The starting design is an 80-residue helical minibinder that lies against its target, a protein annotated as Pathogenicity locus, mainly through helices 2 and 5. All structures and effects on binding described here are computed, and none is measured.

Target sequence, possibly a single domain: MNSEKEILKSLQVIPGIGKSIAGDLYFLGIRSVSDLKNKNPQLLYDKMTHLTGVQHDRCLLYVFRCAVYFASTIKHEKKKLDWWYWKD

Starting binder: MSPEERARRLAERYPELRTPVRILLDLVEDDEEAAEALEEAIRYLAEGRDAAEFIEALKSPRARRIARMRVRIYRELRSQ

This is the structural model for those sequences.
Amino acid sequence: MNSEKEILKSLQVIPGIGKSIAGDLYFLGIRSVSDLKNKNPQLLYDKMTHLTGVQHDRCLLYVFRCAVYFASTIKHEKKKLDWWYWKD
Amino acid sequence: MSPEERARRLAERYPELRTPVRILLDLVEDDEEAAEALEEAIRYLAEGRDAAEFIEALKSPRARRIARMRVRIYRELRSQ
């Protein structure tokens, strides 16, 4: 099984996911891009608030929506890989 | 100043932009000039100013690209 360093690097292939947000995903228990397949982005976001005890800015939810789309779709529309597409 | 410290200061001043700051500083972590340009553009946008003239004056193509992306993101969020 891959080390934490290798897992964090693998998550960074996701649009909008650099070192910082890959750490968030790791904190949430995500260990691969495929782990995001069909996950609920709202639940990931809510879990961040619950586990950290602080409210996160809403852009984190948009990033999680984009990440789940990326992991759940074989062919990607270019505009949907921009995390800000997922704002409400 | 380190990228982490820059992110912390910007997130304290503009907490609604914490995630965008984290994303953009990760993109420029090896490039101090681009990080400084990004921080300045974020200040402009957060203060409600039009940063377009500032962005076009930046000499580095990388800094311009990053600043334009940040302006676009900020405008999208504010249009809510």

On binder helix 2, T19 hydrogen-bonds to target D57 and rests against C59 and L60, while P20 meets target C59 and W83, and I23 meets target I21 and W83. Binder R22 hydrogen-bonds to target S20 and forms a salt bridge with D24. Binder D26 lies against target G18 and K19 and hydrogen-bonds to the backbone of K19 and S20. Just past the helix, binder E29 pairs with target K19.

On binder helix 5, M69, R72 and I73 gather around target W84, with I73 also reaching W83. Binder E76 forms a salt bridge with target K87, and L77 touches target C59 and Y62. Each round edits the reference, the best binder so far, which is initially this design.

Problem 1. What follows from P20L in helix 2, with M69A and I73V in helix 5?

Solution. Predicted binding is weaker, and the reference stays. The variant cannot be placed reliably, so its contacts are unknown. All three original residues touch target W83 or W84, suggesting a disturbed fit around these rings, but no single edit can be blamed.

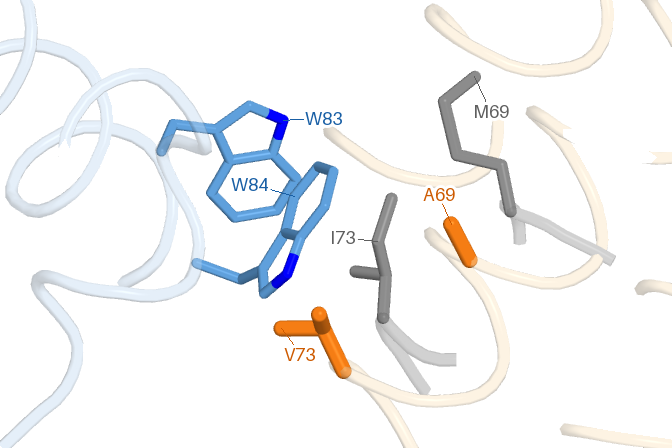
I73V and M69A overlaid on the earlier pose near target W83 and W84, with old side chains gray, new ones orange and target residues blue. Dashes in these pictures mark polar contacts in a single prediction; the text follows the consensus of the predictions, so the two can differ.

Problem 2. How does M69A fare alongside the loop edit K59R?

Solution. The modelled interaction gets stronger, and both edits enter the reference. Alanine gives up methionine's contact with target W84, and binder position 59 has no lasting contact before or after. The binder shifts, losing a hydrogen bond to target K87 and its contact with Y62. These losses do not explain the gain.

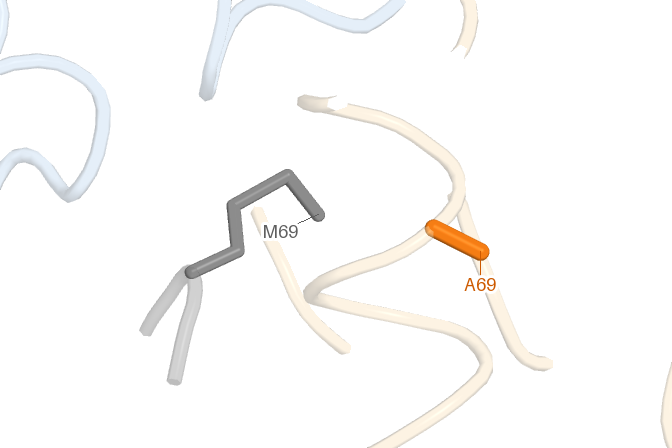
M69A with the old binder overlaid on the new pose and no target residue near enough to draw.

Problem 3. What happens with T19Y and R22S, both in helix 2?

Solution. Predicted binding is much weaker, and the edits are dropped. No dependable pose emerges. Tyrosine may be too bulky for threonine's place by target D57, C59 and L60, while short, neutral serine cannot reproduce arginine's salt bridge to target D24.

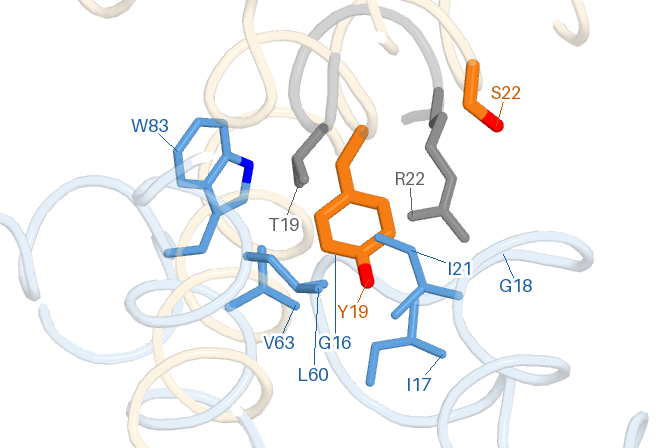
T19Y and R22S on the earlier pose, with target residues including I21, L60, V63 and W83.

Problem 4. What is the effect of R18V in helix 2 and I55L in helix 4?

Solution. Predicted binding is about unchanged, so the reference stands. Binder position 18 only grazes target D57 in either form. The pose shifts, and leucine meets target W83 where isoleucine met W84, plausibly an even exchange of hydrophobic contacts.

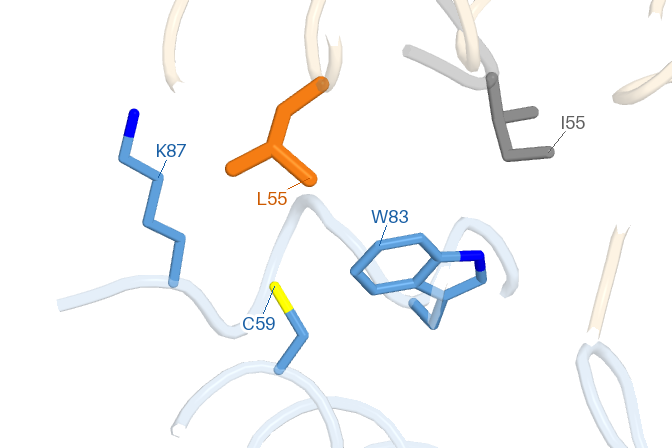
I55L near target C59, W83 and K87, with the old binder overlaid on the new pose.

Problem 5. How does the binder respond to R6V in helix 1, plus R62E and I73T in helix 5?

Solution. Predicted binding is stronger, and all three edits carry forward. None of these positions holds a consistent target contact in the reference or the variant. The binder repositions, bringing its L45 against target W83. The benefit may therefore be indirect, and it cannot be assigned to one edit.

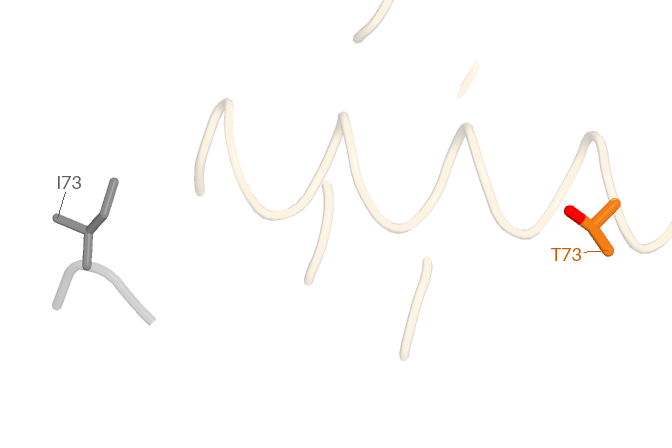
I73T with the old binder overlaid on the new pose and no target residue in drawing range.

Problem 6. What do T19I in helix 2 and L45V in helix 3 do?

Solution. The modelled interaction gets much weaker, and neither edit is kept. The binder's placement becomes uncertain. Isoleucine is branched like threonine but lacks a hydroxyl to offer target D57, and the shorter valine may fail to reach target W83. Either could contribute.

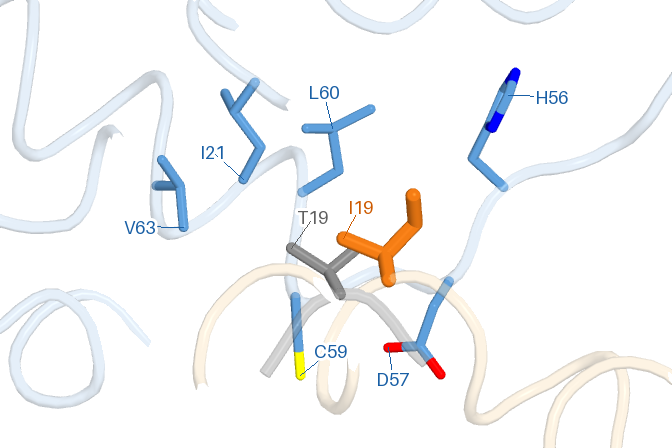
T19I among target I21, H56, D57, C59, L60 and V63.

Problem 7. What comes of P20A in helix 2, with A67L and A69M in helix 5?

Solution. Predicted binding is weaker, leaving the reference in place. Alanine keeps proline's contact with target W83 but loses C59, although binder I23 gains target V63. Neither larger side chain in helix 5 finds a regular partner. Proline's compact ring may suit this spot, though the round does not isolate it.

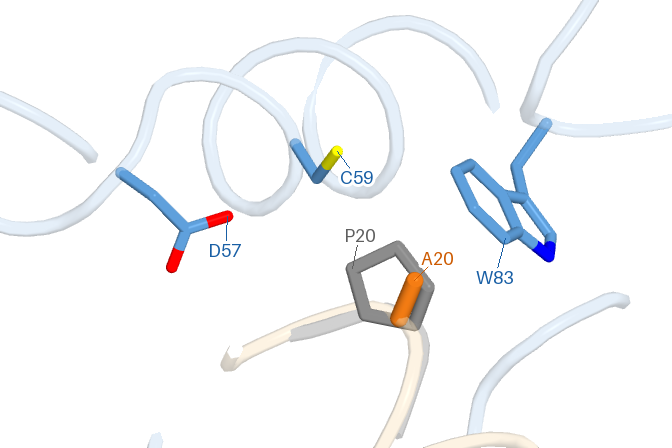
P20A beside target D57, C59 and W83.

Problem 8. Suppose R22N and D26Y in helix 2 accompany I55D in helix 4. What results?

Solution. The modelled interaction gets far weaker, and the variant is set aside. With no trustworthy pose, the reasons are inferred. Asparagine lacks the charge that pairs with target D24, tyrosine removes the carboxylate facing the target backbone at K19 and S20, and aspartate puts charge where isoleucine covered target W84.

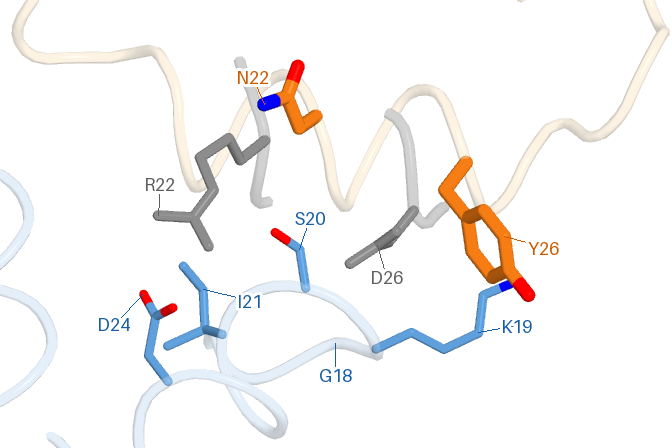
D26Y and R22N on the earlier pose, near target G18, K19, S20, I21 and D24.

Problem 9. How do I23V in helix 2 and I55N in helix 4 compare with the reference?

Solution. Predicted binding is weaker, so both are discarded. Binder I23 sits against target G16, I21 and W83, whereas valine, one carbon smaller, only brushes them and V63. Asparagine still meets target W84. Binder T19 gains a hydrogen bond to the backbone of target L60, but binder L45 leaves W83. Looser hydrophobic packing is a plausible cause.

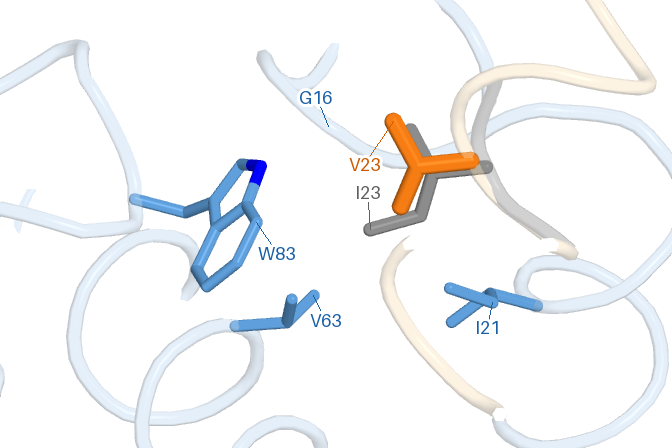
I23V with target G16, I21, V63 and W83.

Problem 10. What happens when the loop edit E16K joins R18H and R22N in helix 2?

Solution. Predicted binding is much weaker, and the reference holds. No reliable placement is found. Binder E16 and R18 only skim the target around D57, so losing the bonds from R22 to target S20 and D24 is the likeliest cause, though the other edits may add to it.

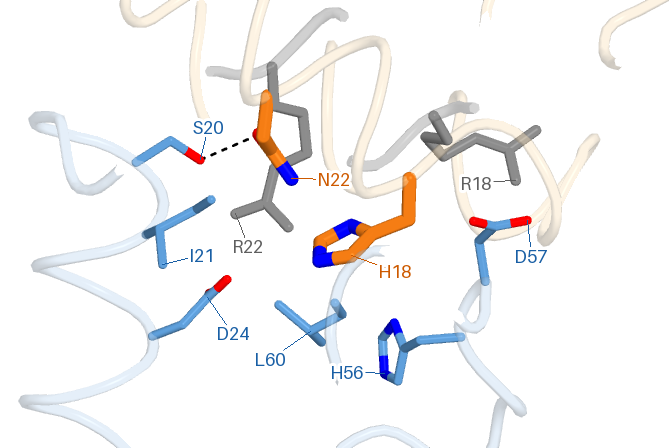
R22N and R18H with target S20, I21, D24, H56, D57 and L60.

Problem 11. What is the outcome of T19I and I23Y in helix 2, with L45E in helix 3?

Solution. The modelled interaction gets much weaker, and nothing carries forward. The pose is too uncertain to read. Possible reasons are the missing hydroxyl beside target D57, crowding by tyrosine near target I21, and a charge replacing the leucine against target W83.

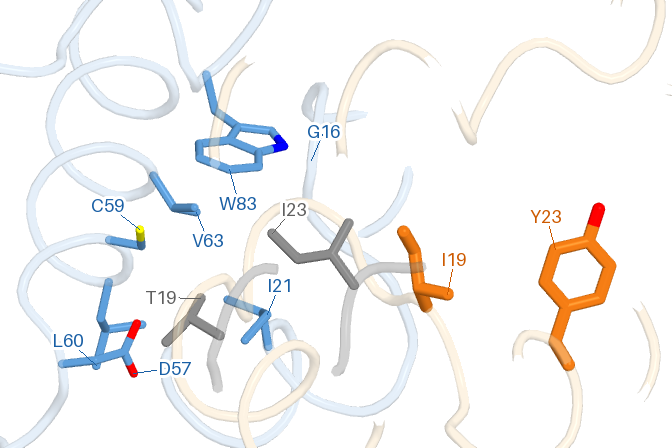
T19I and I23Y on the earlier pose, with target residues including I21, D57, C59 and W83.

Problem 12. How does the design fare with R18N and R22I in helix 2 and I55H in helix 4?

Solution. Predicted binding is weaker, and the edits are left behind. Isoleucine loses arginine's hydrogen bonds and salt bridge, merely grazing target S20 and I21. Histidine lets go of target W84, while binder position 18 stays marginal. In the shifted pose, binder D26 adds a hydrogen bond to target S20, apparently too little to compensate.

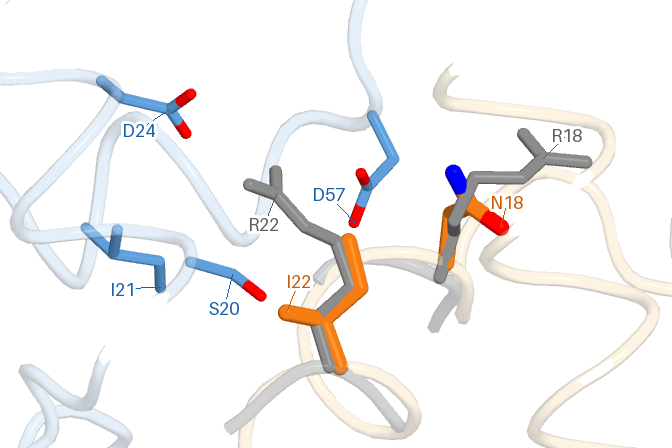
R22I and R18N near target S20, I21, D24 and D57.

Problem 13. What if V6R and A69M restore the starting residues at those sites in helices 1 and 5?

Solution. The modelled interaction gets weaker, so binder V6 and A69 stay. Neither position engages the target consistently in either design. The binder shifts, however, parting its L45 from target W83 and its I55 from target W84. One or both edits may influence how the helices settle against these rings.

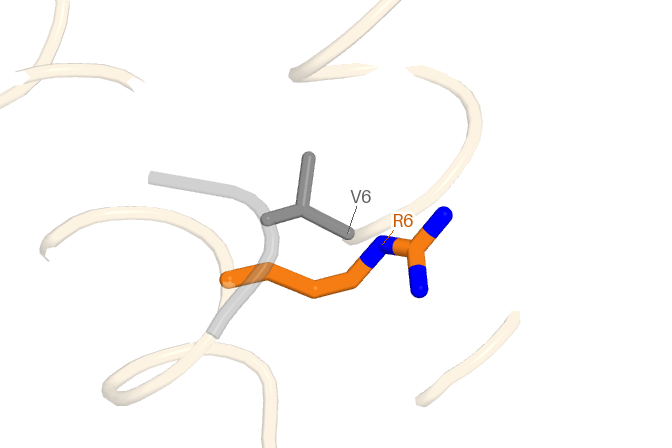
V6R, with no target residue close enough to show.

Problem 14. What follows from the loop edit L17P, with D26E in helix 2 and I55A in helix 4?

Solution. Predicted binding is far weaker, and the reference is retained. The variant has no well-defined pose. Glutamate keeps the charge, but its extra carbon may misalign it with the target backbone at K19 and S20. Alanine offers target W84 less surface, and proline could distort the binder loop near target D57 and C59.

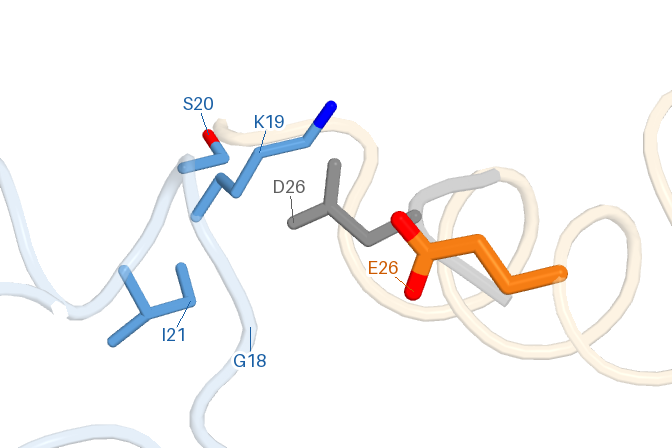
D26E on the earlier pose, beside target G18, K19, S20 and I21.

Problem 15. What do D26V in helix 2 and A52E in helix 4 produce?

Solution. The modelled interaction gets much weaker, and the pair is dropped. The complex cannot be modelled with confidence. Valine's side chain cannot accept hydrogen bonds from target K19 and S20, a likely cost. Glutamate also adds bulk and charge where alanine lightly touched target W84.

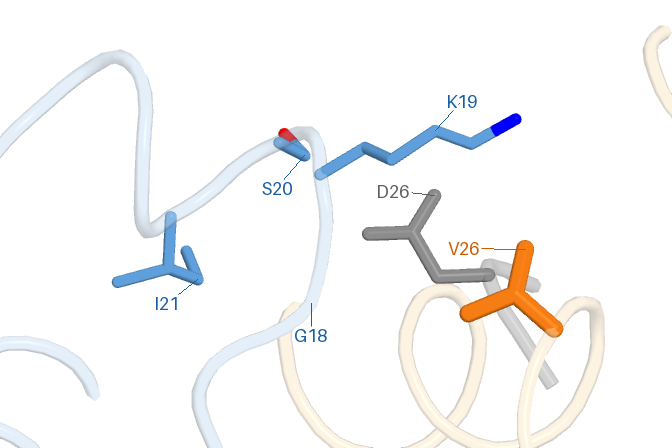
D26V on the earlier pose, with target G18, K19, S20 and I21.

Problem 16. How does the loop edit P15K fare with T19H in helix 2?

Solution. Predicted binding is much weaker, and neither edit is adopted. No credible pose remains. Binder P15 has only a glancing contact with target D57, so suspicion falls mainly on histidine, whose ring may not fit threonine's niche by target D57, C59 and L60. A change in loop shape is also possible.

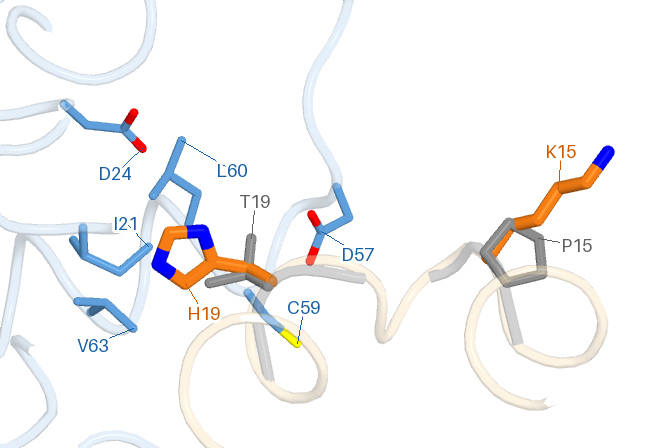
T19H and P15K on the earlier pose, with target residues including D57, C59 and L60.

Problem 17. What is the effect of the loop edit P15R with D26W in helix 2?

Solution. The modelled interaction gets far weaker, and the reference stays. Arginine, like proline, only brushes target D57. Tryptophan touches target G18 but loses aspartate's hydrogen bonds to K19 and S20, and binder L45 leaves target W83. The lost bonds probably matter most.

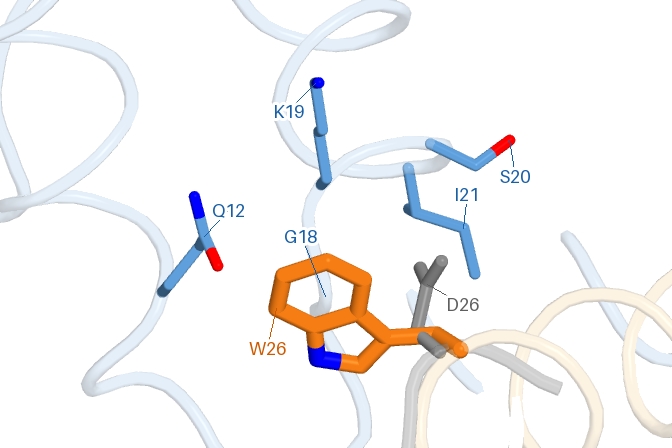
D26W near target Q12, G18, K19, S20 and I21.

Problem 18. What happens with L24F in helix 2 and R70L in helix 5?

Solution. Predicted binding is much stronger, and this variant becomes the reference. Neither position has a persistent target contact before or after. Elsewhere, binder R65 gains a salt bridge to target D82 and lies against W84, and binder D26 settles against target S20. Binder L45 and I55 lose their contacts with the target tryptophans. The new hydrophobic side chains may adjust packing within the binder, but their separate roles are unknown.

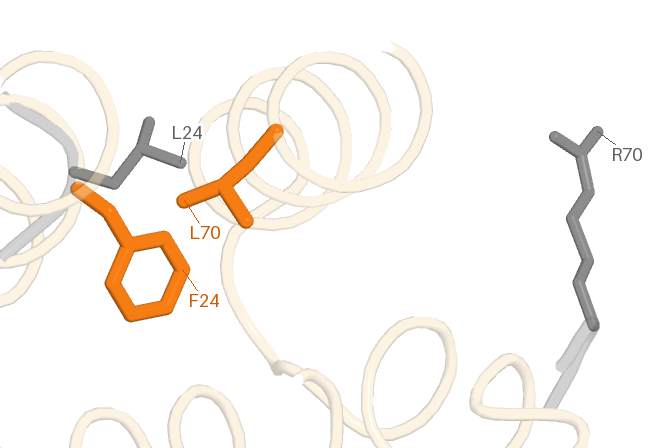
L24F and R70L, with no target residue near enough to appear.

The best design overall comes from round 18 and carries R6V, L24F, K59R, R62E, M69A, R70L and I73T. Its interface is confidently modelled, and its predicted binding is much stronger than at the start.

Final binder: MSPEEVARRLAERYPELRTPVRIFLDLVEDDEEAAEALEEAIRYLAEGRDAAEFIEALRSPEARRIARALVRTYRELRSQ

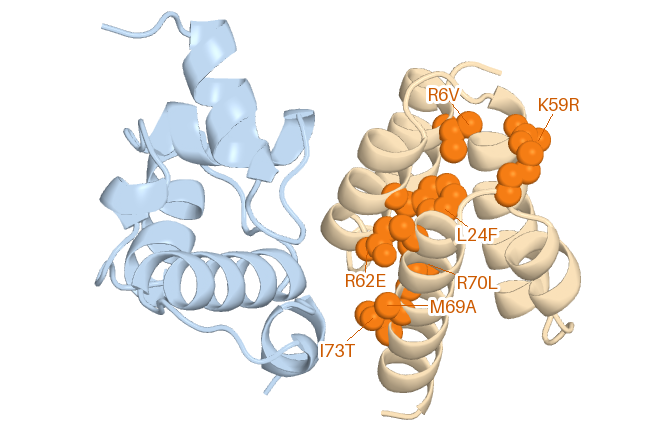
The whole final complex, with the target pale blue, the binder pale orange and side chains that differ from the start as orange spheres.

Against this target, the predictions favor keeping five residues on binder helix 2. T19 supplies a small hydroxyl-bearing side chain for target D57, and P20 a compact surface for target C59 and W83. R22 provides reach and positive charge for target S20 and D24. I23 gives hydrophobic bulk against target I21 and W83, and D26 offers a short carboxylate to the target backbone at K19 and S20. Every variant altering one of these has weaker predicted binding, although each also carries other edits.

The best model supports this face with binder helix 5: positive R65 pairs with target D82, negative E76 pairs with target K87, and R65, hydrophobic I66 and small A69 meet target W84. The predictions disfavor larger residues at binder position 19, replacing the proline at 20, shorter neutral residues at 22, valine or tyrosine at 23, and every replacement tried at 26, even glutamate. They favor preserving those contacts and seeking gains at surrounding positions, where edits appear to change how the binder sits.